# Mutating a nanobody against a plant bL12 domain protein

Target sequence: MGLNRYGPALSGPMSSGPAGGAAAAGADSKPAEKTVFDIKLEKFDAAAKIKIIKEVRSFTDLGLKEAKDLVEKVPAVLKKGLTKEEATAIAEKLKELGATVVLE

Starting nanobody (VHH): QVQLVESGGGLVQPGGSLRLSCAASGFFLHIYKMTWVRQAPGKGPEWIATISSSGIINYADSTKGRFTISRDNAKNTLYLQMTSLKPEDTALYYCARSLGADPESFDYDYRGPGTQVTVSS

Computed backbone of the complex, before any changes:
Amino acid sequence: MGLNRYGPALSGPMSSGPAGGAAAAGADSKPAEKTVFDIKLEKFDAAAKIKIIKEVRSFTDLGLKEAKDLVEKVPAVLKKGLTKEEATAIAEKLKELGATVVLE
Amino acid sequence: QVQLVESGGGLVQPGGSLRLSCAASGFFLHIYKMTWVRQAPGKGPEWIATISSSGIINYADSTKGRFTISRDNAKNTLYLQMTSLKPEDTALYYCARSLGADPESFDYDYRGPGTQVTVSS
């Protein structure tokens, strides 16, 4: 029972709602496999802090102060939008240095 | 193991063009800030161009408009397209993985051995 019959739009204001069919494009989506990962620093050995800050600077665009502030804010997301392979490589390096990291 | 290996240098006449390549292994190049640096004999290093992990590009004034940095993520390779080459561009060119926001700090964790560019008649 559409109210869409109130005027010149007798068939027209099939609102973009159904045709927001971006939903129809989205309707072909299967159960999503996780293809995008974020790296979260959960904690780290205090003795490794400087090495972890240096490593964070290498894969972010952050300067020394910003990277230090980020690492000191643990738990903190270090980088977003990575493939699984990319995120895993960075996470393994950070774990070698003494960090606990999670891929989300 | 991280490696950076440059190629594409050589002898070229003034006004000529060269395309330098920097093949990266051991890391995904596009995740990191990458920089081209040159060093002429007896001189300190000179920053040329930087491409950030987000793809933001900056050029040194001395080469702006003549040099173009780019990357090919599928080949894990960084490029420097050089045009309108001058004798003063003669230098060892190397790529580096940058640690800082300021490219003129030369704060790098890895660099390649470089490729020689010689511009001479």
């Amino acid at each position: 029972m559409g109210l869409n019959r109130y005027g010149p739009a007798l068939s027209g204001p099939m609102s973009s709602g159904p045709a927001g069919g971006a939903a129809a494009a989205g309707a072909d989506s299967k159960p999503a496999e996780k293809t995008v990962f974020d790296i979260k620093l959960e904690k780290f050995d205090a003795a490794a802090k400087i090495k972890i800050i240096k490593e964070v600077r290498s894969f972010t665009d952050l300067g020394l102060k910003e990277a230090k502030d980020l690492v000191e804010k643990v738990p903190a997301v270090l980088k977003k939008g990575l493939t699984k392979e990319e995120a895993t490589a960075i996470a393994e390096k950070l774990k070698e240095l003494g960090a606990t990291v999670v891929l989300e | 193991q991280v490696q950076l290996v440059e190629s594409g240098g050589g002898l070229v006449q003034p006004g000529g063009s060269l395309r330098l390549s920097c093949a990266a292994s051991g890391f995904f190049l596009h995740i990191y800030k990458m920089t081209w640096v040159r060093q002429a004999p007896g001189k300190g290093p000179e920053w040329i161009a930087t491409i950030s992990s987000s793809g933001i590009i900056n050029y040194a004034d001395s080469t702006k408009g003549r040099f173009t940095i780019s990357r090919d993520n599928a080949k894990n390779t960084l490029y420097l397209q050089m045009t309108s080459l001058k004798p003063e561009d003669t230098a060892l060119y190397y790529c580096a993985r940058s640690l800082g926001a300021d490219p003129e700090s030369f704060d790098y964790d890895y660099r390649g051995p470089g490729t020689q560019v010689t511009v001479s008649s």

The target is a large ribosomal subunit protein bL12 C-terminal domain-containing protein from Mesangiospermae. The site spans two helical patches (K54 to F59, E85 to I90), a loop (T60 to G63) and strand residues K79 and L82.

Numbering is sequential along each chain, not by an antibody scheme. Below, residues are the nanobody's unless marked as the target's. All structures and binding outcomes here are computed, not measured.

## Candidate 1: I56R

I56, in CDR2, has no stable contact with the target. In the starting design, I56R seems inconsequential for predicted binding. Arginine finds no lasting partner either, and I56 stays.

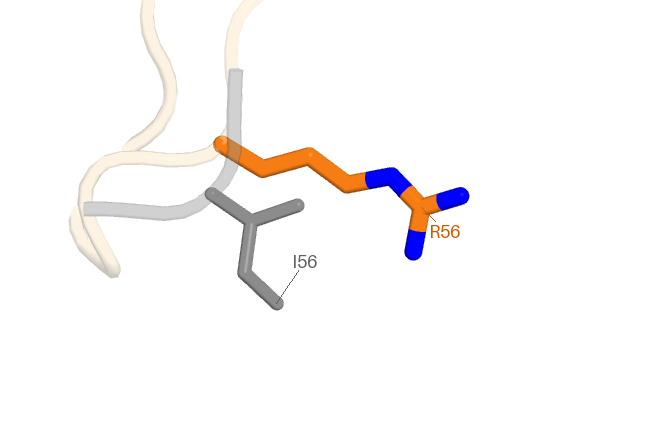
I56R, with the old side chain gray and the new one orange; target residues, blue in close-ups, are too distant to appear. Only one of the repeated predictions is pictured each time, with dashes for its possible hydrogen bonds; a bond that most other predictions lack is treated as absent in the text.

## Candidate 2: R97Y

R97, in CDR3, grazes target S58. Judged against the start, R97Y confers diminished predicted binding. The complex cannot be modelled reliably, and so faint an original contact does not explain the loss.

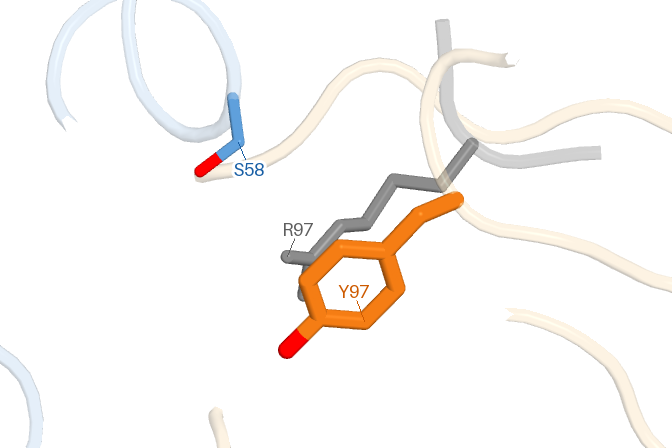
R97Y beside target S58.

## Candidate 3: F28K

F28, in CDR1, rests against target E85 and E86. Relative to the start, F28K is predicted to disfavor complex formation. No dependable structure emerges, but a complementary charge apparently cannot replace the ring's packing.

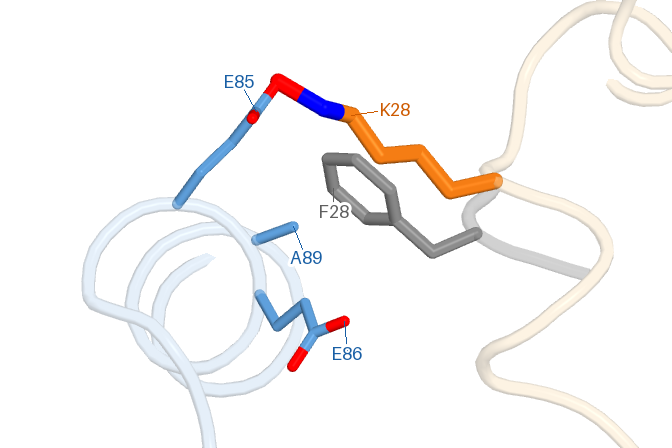
F28K with target E85, E86 and A89.

## Candidate 4: R97H/D109F

Both CDR3 residues lightly brush target S58. Predicted binding after R97H/D109F: reduced. The nanobody's placement is uncertain, and neither mutation can be blamed alone.

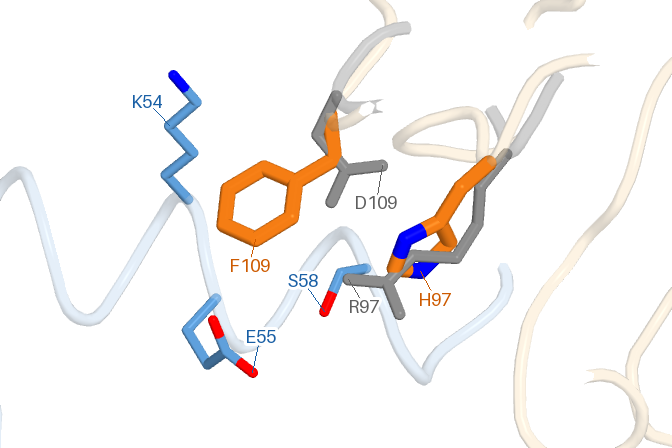
R97H/D109F with target K54, E55 and S58.

## Candidate 5: S98G

S98, in CDR3, skims target R57 and S58. Think of S98G as a predicted upgrade, which gives the best design so far. Glycine adds no contact itself, but a backbone hydrogen bond with target R57 passes from L99 to G100. F28 also reaches target A89, while I31 leaves target F59. Added flexibility may let the loop resettle.

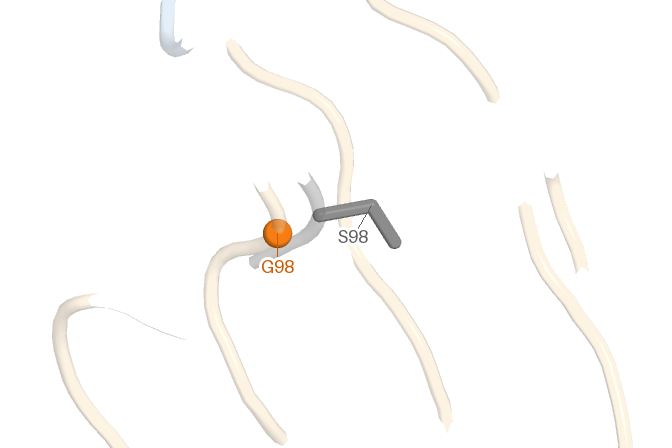
S98G, with no target residue near enough to draw.

## Candidate 6: F28Y/G100N

F28 lies against target E85, E86 and A89, and G100, in CDR3, bonds backbone to backbone with target R57. The computed call on F28Y/G100N is strongly unfavorable. No reliable complex is obtained; either the extra hydroxyl or the loss of glycine could be responsible.

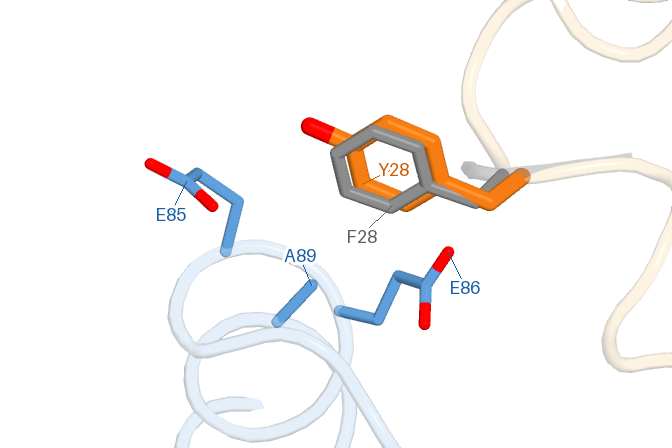
F28Y with target E85, E86 and A89.

## Candidate 7: K33G/A101G

K33, in CDR1, grazes target S58, and A101, in CDR3, skims target D61, L62 and G63. The pair seems favorable to modelled binding and joins S98G in the best design so far. Both contacts stay marginal, but the G100 backbone gains another hydrogen bond to target R57. Smaller residues may ease the fit, though their separate effects are unknown.

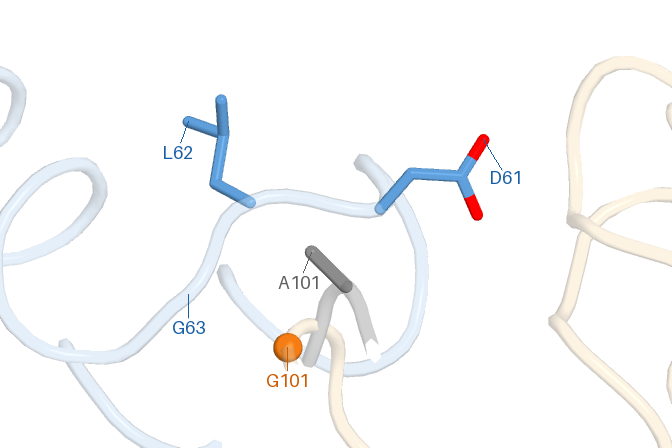
A101G with target D61, L62 and G63.

## Candidate 8: S52H/S54D

In CDR2, S52 just reaches target D61, while S54 hydrogen-bonds to it through backbone and side chain. Judged against the best design so far, S52H/S54D confers weaker predicted binding. H52 leans on target D61, but D54 loses steady contact, plausibly because the two carboxylates repel.

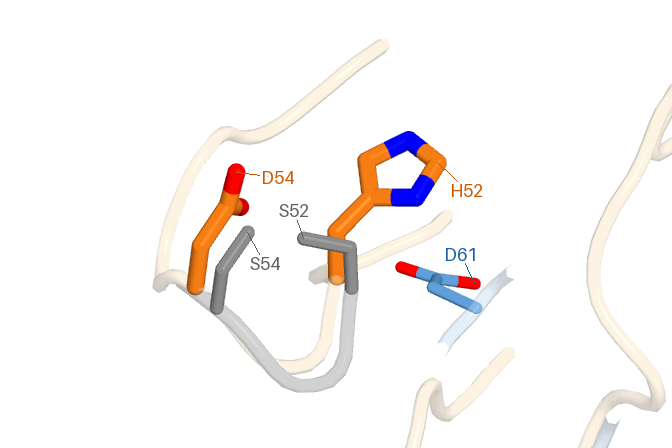
S52H/S54D around target D61.

## Candidate 9: D109L

D109 sits near the like-charged target E55. D109L is predicted to strongly disfavor complex formation. Leucine only brushes target K54 and E55. G33 and S53 gain hydrogen bonds to target S58 and K79, respectively, but L99 leaves target S58, and target R57 loses its D107 salt bridge and one G100 bond. These losses probably outweigh any relief from repulsion.

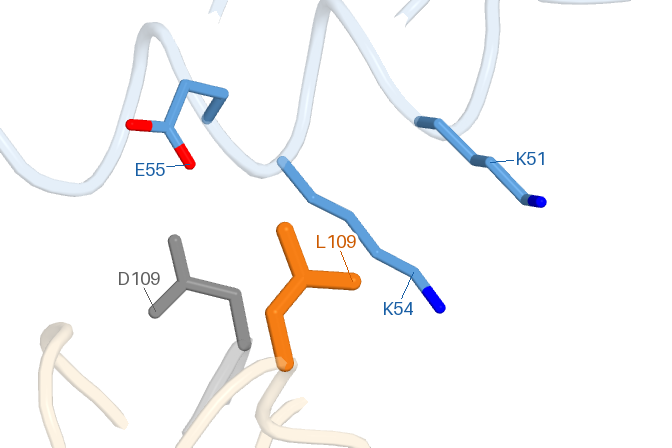
D109L with target K51, K54 and E55, the old binder laid onto the new pose.

## Candidate 10: G98S

G98 makes only glancing contact with target R57 and S58. Predicted binding after G98S: improved. The best design so far now carries only K33G/A101G. Serine's contacts are equally faint and F28 leaves target A89, so contacts do not explain the gain. Perhaps flexibility at 98 stops helping once 33 and 101 are glycines.

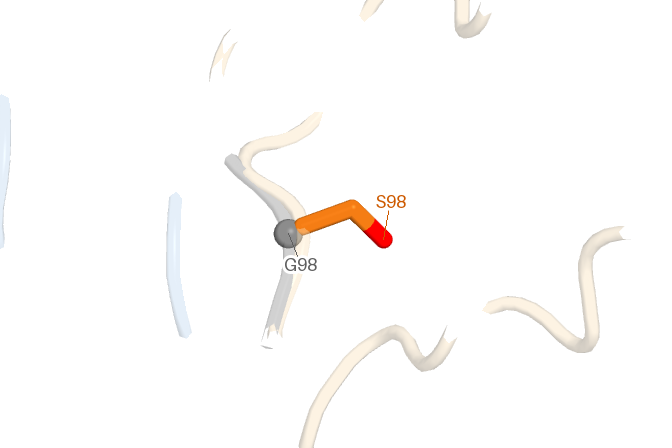
G98S, with no target residue near enough to draw.

## Candidate 11: S53L

S53, in CDR2, nestles against target F59 and T60 and hydrogen-bonds to the backbone and side chain of target D61. Think of S53L as a large predicted downgrade. Leucine touches the same residues without those bonds, and S52 and S54 lose their own bonds to target D61. A bulky, nonpolar group likely disrupts the whole polar network.

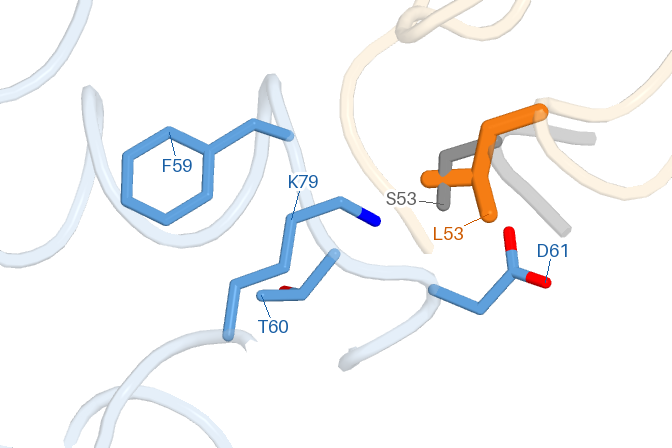
S53L with target F59, T60, D61 and K79.

## Candidate 12: R97I

R97 lightly touches target E55 and S58. The computed call on R97I is strongly unfavorable. Isoleucine grazes target S58. CDR1 gains contacts with target E55, K79 and A89, but S52 and S53 lose part of their hold on target T60 and D61. Arginine may support the binding geometry indirectly, which would fit the tyrosine and histidine results too.

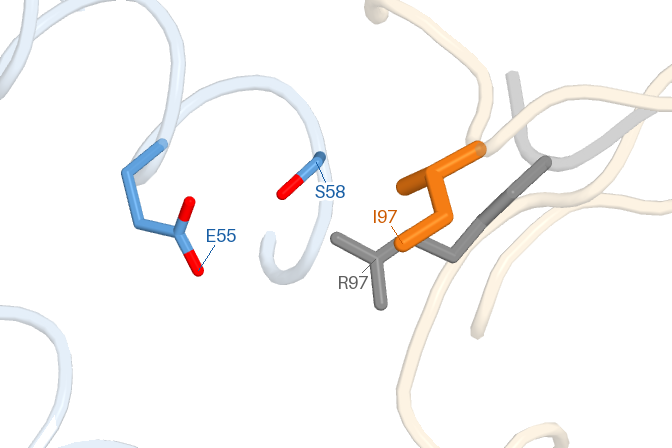
R97I with target E55 and S58.

## Candidate 13: F28S

F28 covers target E85 and E86. Placed in the best design so far, F28S seems unfavorable to predicted binding. Serine hardly reaches target E86, although the I31 backbone gains a hydrogen bond to target K79. As with lysine, the missing ring is the likely cost.

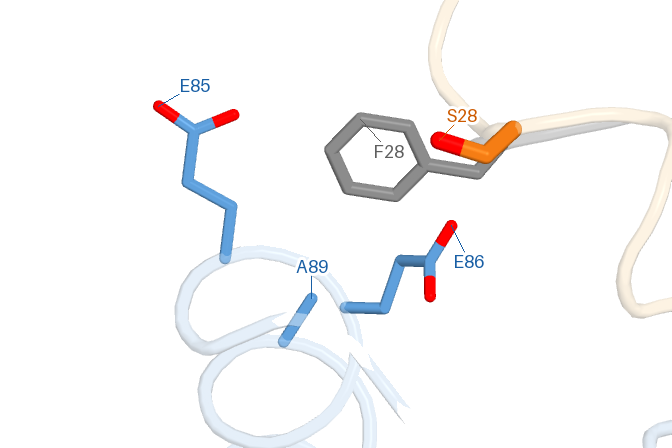
F28S with target E85, E86 and A89.

## Candidate 14: S54K/D107Y

S54 hydrogen-bonds to target D61, and D107, in CDR3, lies against target R57 in a salt bridge. Judged against the best design so far, the pair confers diminished computed binding. The new lysine bonds to target D61 only through its backbone, tyrosine scarcely meets target R57, and S53 loosens from the target loop. Either mutation could account for the decline.

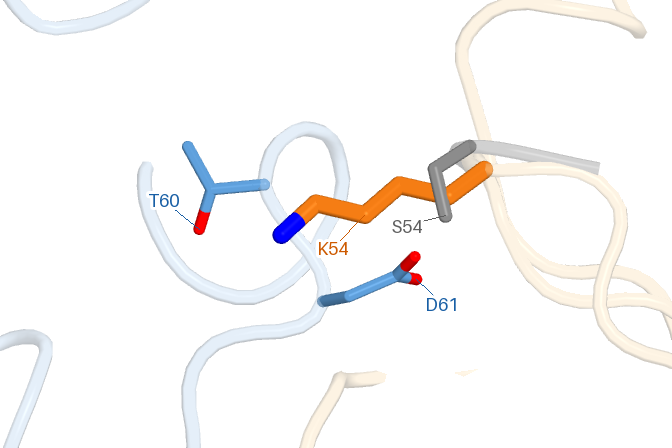
S54K with target T60 and D61.

## Candidate 15: G101D

G101 skims target D61, L62 and G63. G101D is expected to disfavor complex formation. Aspartate adds no firm contact, and G100 loses a hydrogen bond to target R57. Either a stiffer backbone or negative charge near target D61 may be the cause.

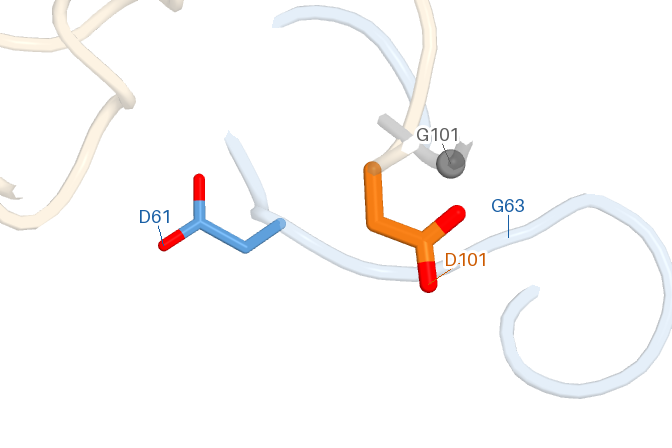
G101D with target D61 and G63.

## Candidate 16: S54D/D107E

S54 hydrogen-bonds to target D61, while D107 pairs with target R57. Predicted binding after S54D/D107E: reduced. Glutamate preserves the salt bridge, but D54 brings like charge close to target D61, and S52 and S53 each lose a bond there. Repulsion is a plausible contributor.

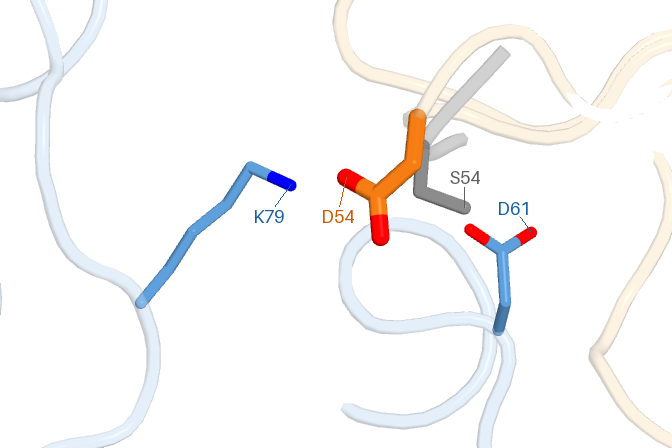
S54D with target D61 and K79.

## Candidate 17: S54D

Here S54, a hydrogen-bond partner of target D61, changes alone. Think of S54D as a large downgrade to predicted binding. The carboxylates again sit close, S52 and S53 each lose a bond to target D61, and S53 leaves target T60. This mutation therefore suffices to disturb the modelled network, probably through repulsion. Why the paired versions suffer less is unclear.

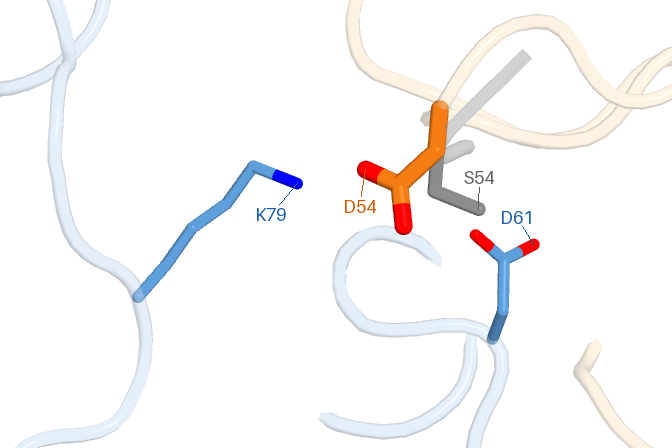
S54D beside target D61 and K79.

## Candidate 18: L99F

L99, in CDR3, lies along target K54, R57 and S58. The computed call on L99F is unfavorable. Phenylalanine keeps those neighbors and CDR1 gains some packing, but G100 loses its hydrogen bonds to target R57. The larger ring may displace the adjacent backbone.

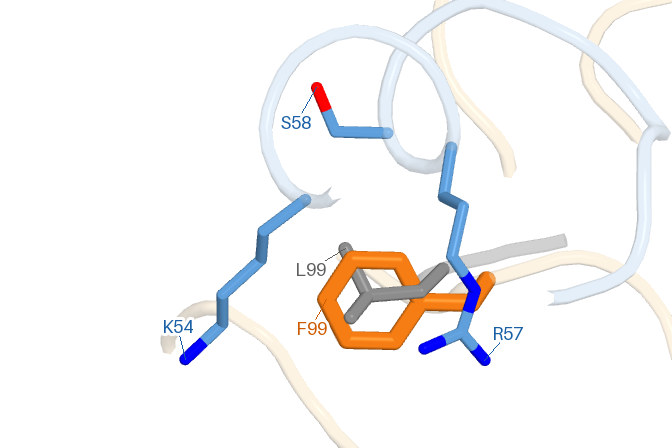
L99F with target K54, R57 and S58.

## Candidate 19: G100Q

G100 hydrogen-bonds to target R57 through its backbone. In the best design so far, G100Q seems highly unfavorable to predicted binding. Glutamine settles against target D61, L62 and G63, and F28 reaches target A89. One bond to target R57 survives, but the backbone-to-backbone bond goes. Glycine probably permits a close approach that added packing cannot replace.

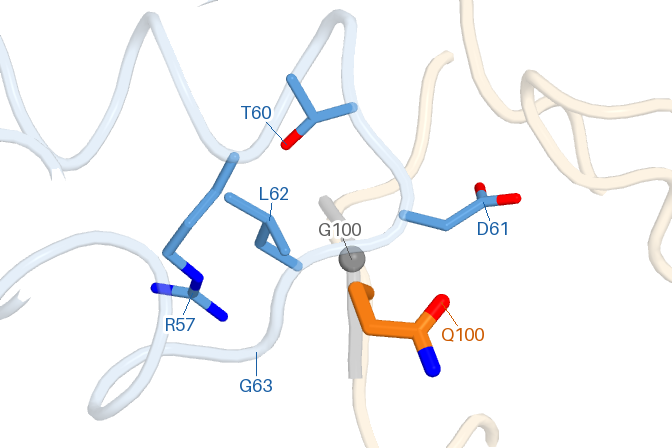
G100Q with target R57, T60, D61, L62 and G63.

## The final design and what this target wants

The best design overall is candidate 10, which differs from the start by K33G/A101G. It is predicted to bind far better than the start, with a confidently modelled interface.

Final sequence: QVQLVESGGGLVQPGGSLRLSCAASGFFLHIYGMTWVRQAPGKGPEWIATISSSGIINYADSTKGRFTISRDNAKNTLYLQMTSLKPEDTALYYCARSLGGDPESFDYDYRGPGTQVTVSS

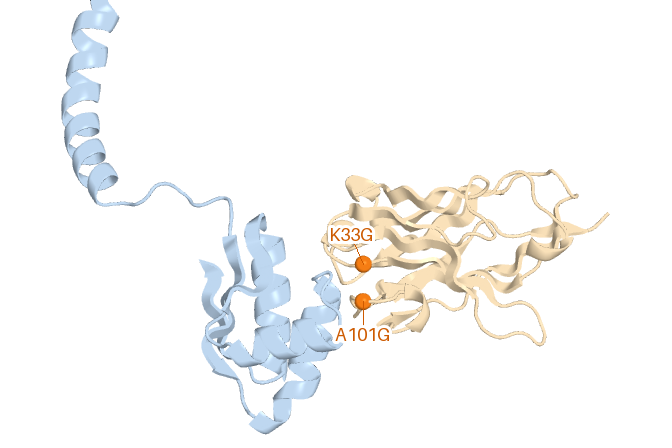
The final complex, with the target pale blue, the binder pale orange and side chains that differ from the start as orange spheres.

In CDR1, the predictions favor phenylalanine at 28, lying across target E85 and E86. H30 hydrogen-bonds to target E86, I31 meets target E86 and I90, and Y32 covers target S58 and F59, though these three are never varied. In CDR2, they favor small hydroxyl side chains: S52, S53 and S54 all hydrogen-bond to target D61.

In CDR3, they favor leucine at 99 against the target helix, glycine at 100 for backbone bonding to target R57, and aspartate at 107 to pair with that arginine. Glycines at 33 and 101 help as a pair, and alongside them serine beats glycine at 98.

The predictions argue against acidic residues at 54 or 101 near target D61, added bulk at 53, 99 or 100, and removing the ring at 28. They also favor keeping R97 and D109, whose value is not evident from their direct contacts.